The binding site on this ArnR1-like winged helix-turn-helix domain-containing protein posed a mixed chemical problem. Its largely helical surface set leucines, a valine and a tyrosine among acidic and basic side chains, so a nanobody had to cover nonpolar patches without stranding nearby charges. All structures and binding outcomes described here were computed, not measured.

Target sequence: MSKDEDSFENESHDDLKYLLGEIGIDILLAIDSGAKNFKTIQIFTGCSISCIKGRIPVLLELDLIYKNNNDYFLTEKGIDFKKEMKNETK

Starting nanobody: QVQLQESGGGLVQAGGSLRLSCVASGRTISDYTVVWFRQAPGKERKFVAAIRDDRTLYAESVKGRFTISRDNAKNTVHLQMNSLKPEDTAVYYCHSFDPYGPDDYWGKGTQVTVSS

Folding the sequences together gives this model.
């Protein structure tokens, strides 16, 4: 039975950006760019493994990324969030 | 060292209210993002609410019933939980991170049990 829970209606992409911080955003963007695991995320972001381990659980819990077979991918919510950030990078 | 300690959990009847507190010691967390998560038995940990400064975000399942707030003078973040339901039964965790730094902090959790 599929769940038709309402998706989160973020009041503002600025709020998510503000709450996640710079490091959280960098990790999300690295995953979007093809970084699949802690090692490749580290290469893309320059963050230590400790830093990445401190952010991944938050991104997972906010449903911006998901884990499949030990690799990370953006959710649809994560993709929407990324698009909103790009439109407001000025 | 930063230590986070949750309090305010307990047993409450459906429809009741509880107020959780997350008190930080060791450092001021007024500039940090603070997140409440919950983990029900046999389920994955889920986002509940987040706050940084005056910006907040809520999971849809708790929106309108839960309110996150902060008291910077006491280095404390609160979660006011109203209209509680049995599905709100979980261990609630306070989580704080510096938006500019690599480390994060977790509390040990406080049990909330909502009886029908």

Residues are numbered sequentially along each chain, with no antibody numbering scheme. Every replacement was made in the binder's parent sequence, the best design up to that point, and judged against it.

## Variant 1

For R52->V in CDR2 with P99->I in CDR3, the model predicted severely impaired binding. Binder R52 had lain against target Y18 and hydrogen-bonded to its backbone, while P99 had bonded backbone to backbone with target E22. The variant had no reliable pose, leaving the cause unclear.

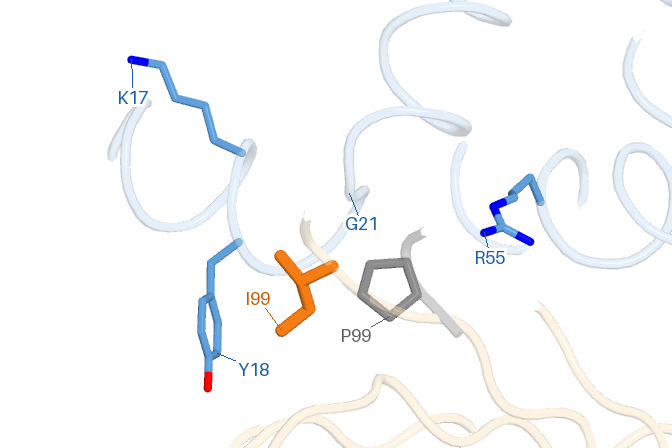
P99->I near target K17, Y18, G21 and R55, with the old side chain gray, the new one orange and target residues blue. These views use one predicted model apiece and draw its polar contacts as dashes; only those that persist from model to model count as bonds in the text.

## Variant 2

The predicted outcome of R52->K with L57->V, both in CDR2, was a loss of binding strength. Lysine kept the charge but lacked arginine's flat, hydrogen-bonding tip, and valine shortened a side chain that had touched target L16. The pose was too uncertain to show which mattered.

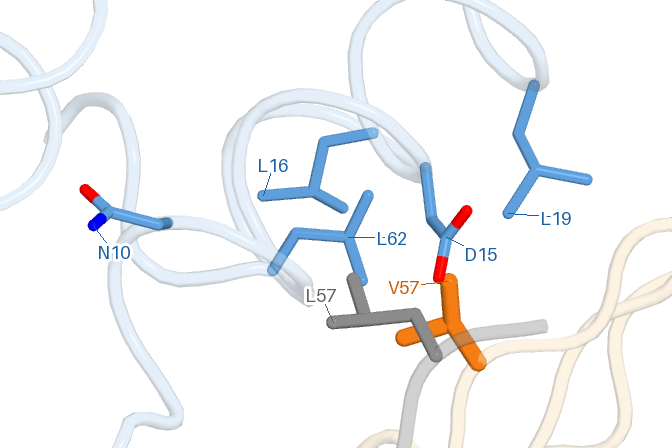
L57->V near target N10, D15, L16, L19 and L62.

## Variant 3

With F97->G and D103->E in CDR3, the nanobody seemed, in the model, to bind more strongly, and this became the parent sequence. Glycine gave up phenylalanine's packing against target L20, R55 and V58. However, the backbone of binder E103 now bonded to target R55, and binder H95 reached target G54. Removing the ring may have let the loop settle, though neither replacement was tested alone.

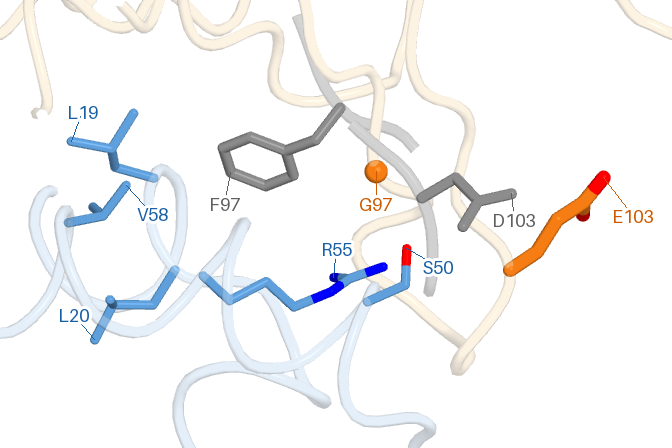
F97->G and D103->E near target L19, L20, S50, R55 and V58.

## Variant 4

Here P99->Y sharply lowered predicted binding. Proline had made backbone hydrogen bonds with target E22 and I23. A bulky aromatic ring may have fitted this stretch poorly, but no dependable pose emerged to confirm that.

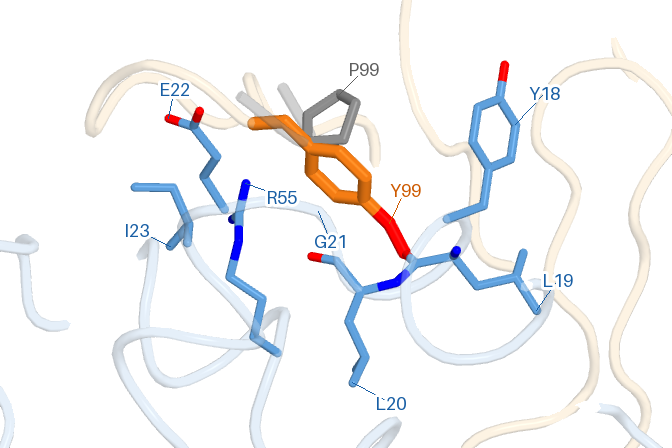
P99->Y near target Y18, L19, L20, G21, E22, I23 and R55.

## Variant 5

Model output for R52->Y with D104->E in CDR3 indicated greatly weakened binding. Binder R52 had contacted target Y18, while D104 had bonded to target S50 and rested on C51. Glutamate's extra length might have misplaced the carboxylate, but the variant could not be placed with confidence.

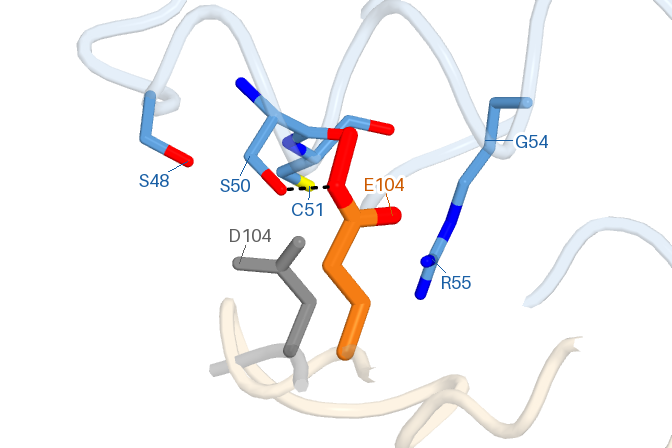
D104->E near target S48, S50, C51, G54 and R55.

## Variant 6

R52->G produced an improvement in predicted engagement and entered the parent sequence. Glycine only grazed target Y18 and L19, and the hydrogen bonds from binder R52 and D53 to Y18 disappeared. Binder D104 gained one to the backbone of target C51. Arginine's bulk had perhaps cost more than its contacts repaid.

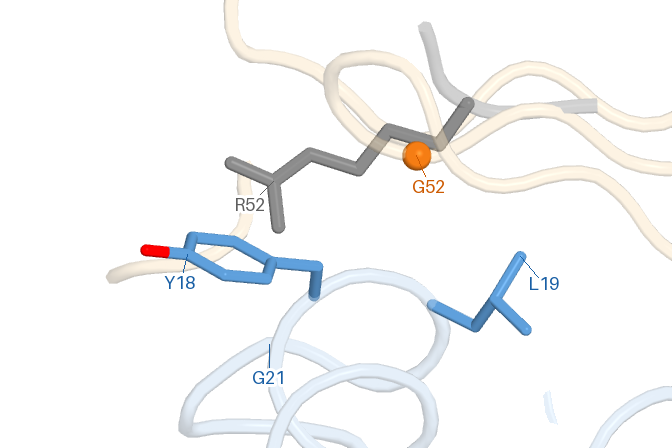
R52->G near target Y18, L19 and G21.

## Variant 7

The variant with I51->T in CDR2 and H95->S in CDR3 appeared, by prediction, to bind far less strongly. Binder I51 had only brushed target L19, whereas H95 had covered target G54. Serine may have been too small to do likewise, though no trustworthy pose was available.

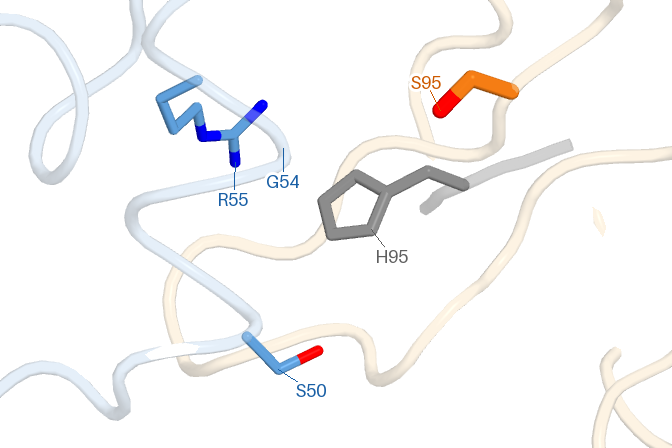
H95->S near target S50, G54 and R55.

## Variant 8

Together, R55->Q in CDR2 and P99->R raised predicted binding, and both were carried forward. Binder Q55 still packed against target D15, Y18 and L19 but lost the salt bridge to D15. Binder R99 kept the backbone bond with target E22, dropped that with I23, and lay across Y18 and G21. This new packing plausibly outweighed the losses.

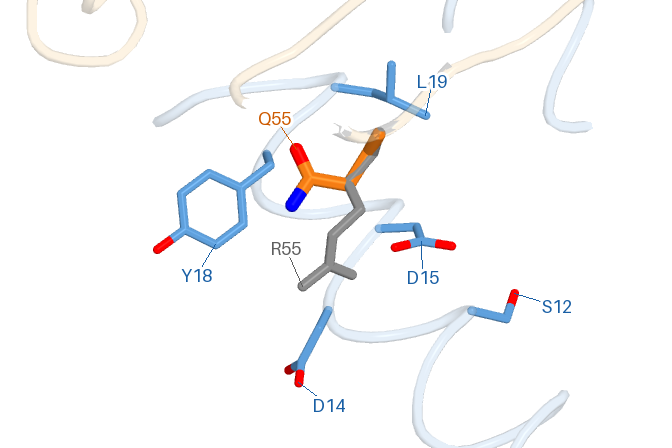
Binder R55->Q near target S12, D14, D15, Y18 and L19.

## Variant 9

For G52->A with G97->Q, the model returned impaired binding. Alanine pressed against target Y18 and L19, while glutamine bonded to the backbone of target G54 and touched target R55. Yet binder T33 lost its bond to Y18 and its packing on L19, and binder Q55 left Y18. Filling these spaces may have displaced useful neighbors.

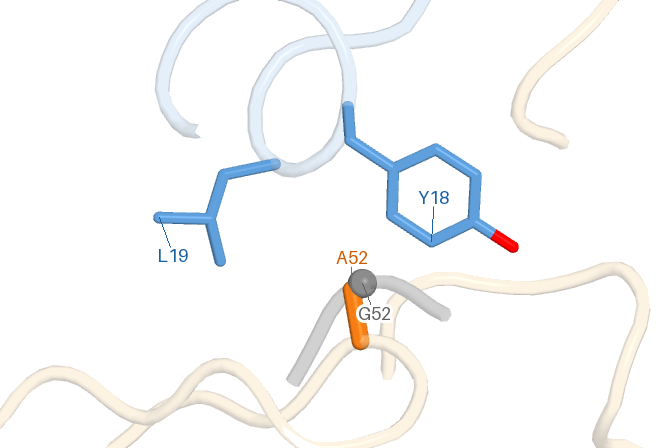
G52->A near target Y18 and L19.

## Variant 10

The computed outcome of R99->P was a large loss of binding. Proline restored the backbone bond with target I23, and binder P102 regained contact with target C47, but the packing on target Y18 and G21 vanished. This lone reversal suggested that arginine had driven the gain in variant 8.

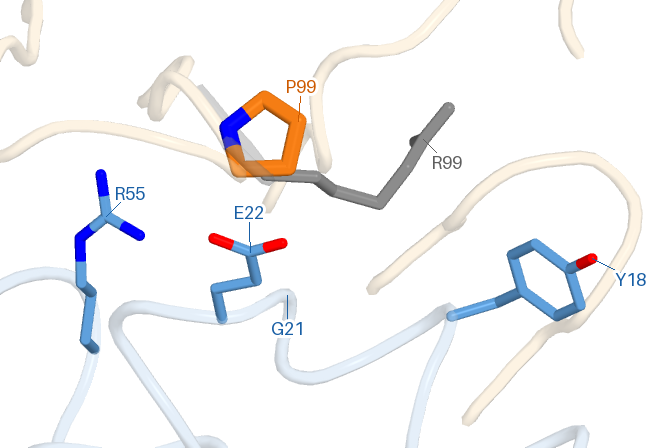
R99->P near target Y18, G21, E22 and R55.

## Variant 11

With T56->S in CDR2 and R99->P, binding seemed much weaker in the model. Binder T56 had hardly met target L19, and no credible pose resulted. Losing R99 from target Y18 and G21 could have been enough, given the previous variant.

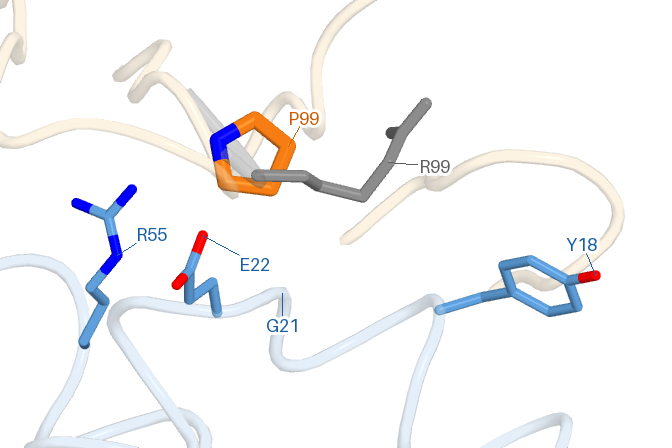
R99->P beside target Y18, G21, E22 and R55.

## Variant 12

Here Q55->R, D98->L in CDR3 and R99->P lowered predicted binding steeply. The salt bridge to target D15 returned, but L98 and P99 only skimmed target I23 and E22, respectively. The backbones of binder residues 98, 101 and 103 all released target R55, probably costing more than the salt bridge supplied.

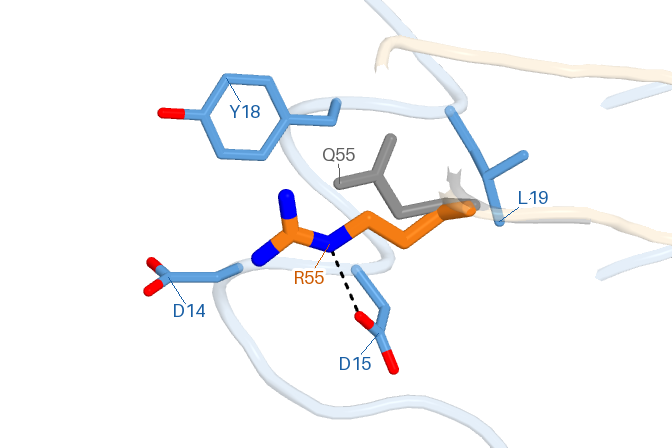
Binder Q55->R near target D14, D15, Y18 and L19.

## Variant 13

Model output for Y32->D and V34->I in CDR1 with D104->A showed heavily impaired binding. Neither CDR1 position touched the target steadily, before or after. Alanine still rested on target C51 but could not reproduce aspartate's hydrogen bonds to S50 and the C51 backbone, the likeliest source of the loss. Binder E103 also released target R55.

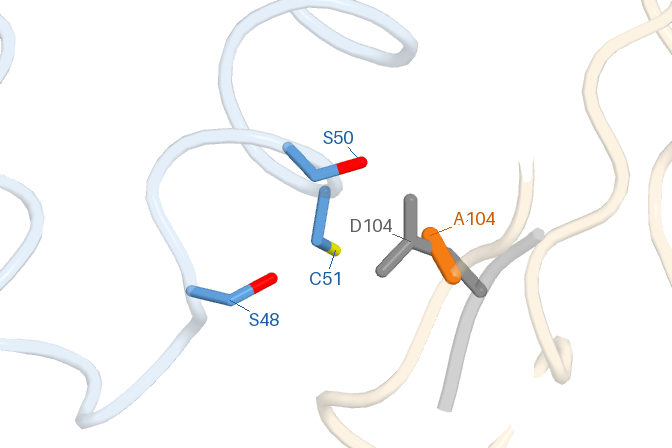
D104->A near target S48, S50 and C51.

## Variant 14

The predicted result of R99->T with G101->I in CDR3 was a major loss of engagement. The nanobody shifted, with T99 meeting target I23 instead of Y18 and G21, and I101 making no lasting contact. The loop's backbone bonds to target R55 were lost, perhaps because branched residues could not adopt its former shape.

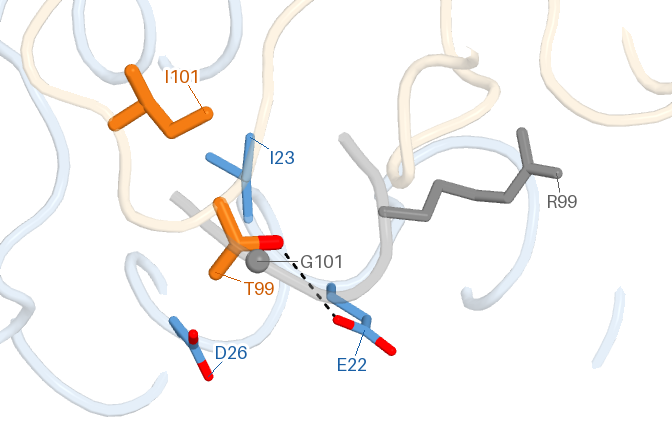
R99->T and G101->I near target E22, I23 and D26, with the old binder laid onto the new pose.

## Variant 15

The variant carrying G52->S and A59->D in CDR2 with D104->R appeared, computationally, to bind far more weakly. Aspartate added a negative charge where alanine had grazed target E61, serine enlarged position 52, and arginine replaced the carboxylate bonded to target S50 and C51. An uncertain pose left these possible causes unresolved.

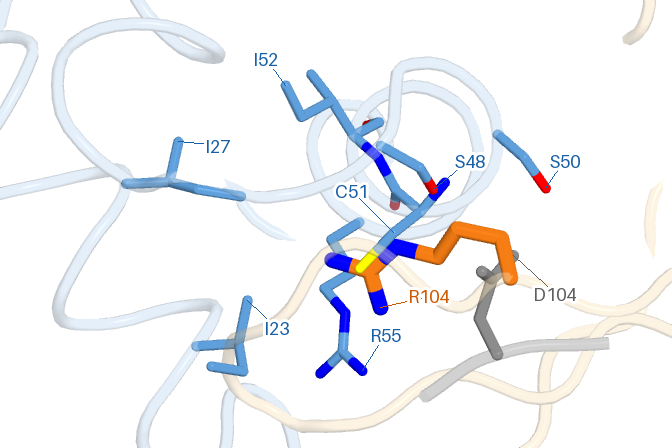
D104->R near target I23, I27, S48, S50, C51, I52 and R55, with the variant laid onto the earlier design's pose.

## Variant 16

Here Y32->D and T33->V in CDR1 with Q55->R raised predicted binding, giving a new parent sequence. Binder D32 made no steady contact, while V33 gave up threonine's bonds to the target backbone but remained a nonpolar partner for target L19. Binder R55 recovered its salt bridge to target D15, this time with R99 present, and binder F47 reached target V58. No single replacement could be credited.

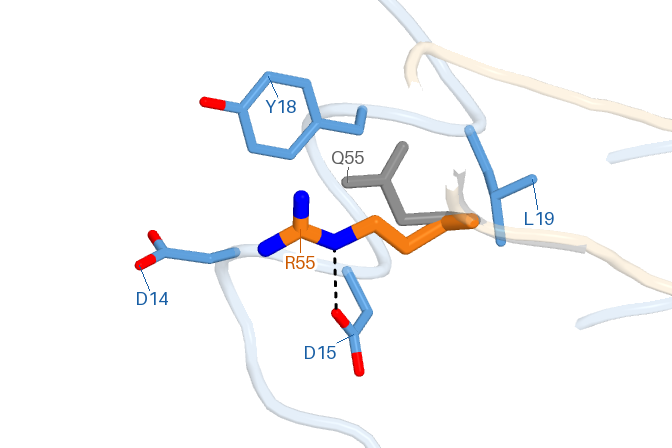
Binder Q55->R beside target D14, D15, Y18 and L19.

## Variant 17

For G52->K with R99->G, the model predicted badly impaired binding. Lysine put bulk back beside target Y18 and L19, while glycine removed the side chain covering Y18 and G21. Both concerns echoed earlier variants, although no reliable pose was obtained.

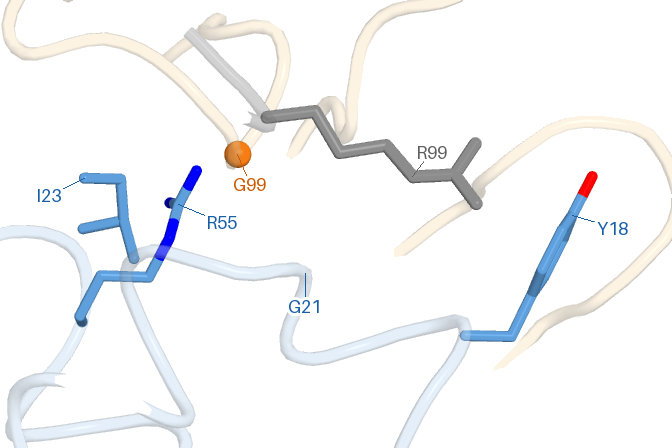
R99->G near target Y18, G21, I23 and R55.

## What the predictions favored

Variant 16 was the best overall, with a confidently modelled interface and far better predicted binding than the start. It retained Y32->D, T33->V, R52->G, F97->G, P99->R and D103->E.

Final nanobody: QVQLQESGGGLVQAGGSLRLSCVASGRTISDDVVVWFRQAPGKERKFVAAIGDDRTLYAESVKGRFTISRDNAKNTVHLQMNSLKPEDTAVYYCHSGDRYGPEDYWGKGTQVTVSS

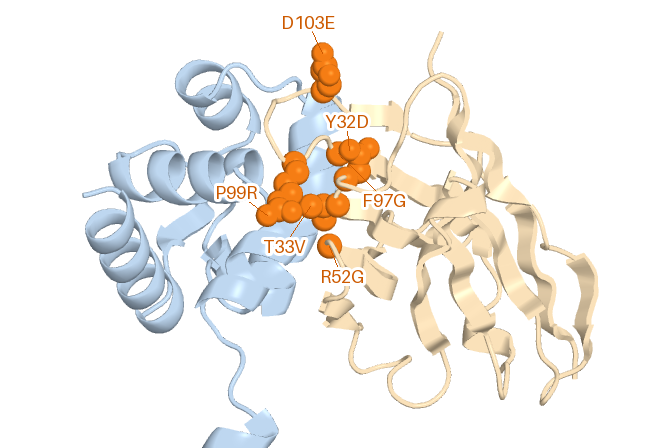
The final complex, with the target pale blue, the binder pale orange and side chains that differ from the start as orange spheres.

Around target Y18 and L19, the predictions favored arginine at binder position 99 and glycine at 52, the preferences best supported by single replacements. Binder V33 and L57 offered nonpolar surface to L19, and binder R55 paired with target D15, although glutamine was tolerated there.

Along the target's other contacted helix, they favored a CDR3 that presented the backbones of D98, G101 and E103 to target R55, with glycine at 97 and a short carboxylate at 104 for target S50 and C51. Binder H95 and the framework aromatics F37, F47 and W106 covered the stretch from target S50 to E61, though those aromatics were never varied.

The predictions argued against losing R99 and, less directly, against refilling positions 52 and 97, replacing D104 or disturbing the CDR3 backbone bonds. Extra contact at one residue was a poor bargain when it came with lost contacts at its neighbors.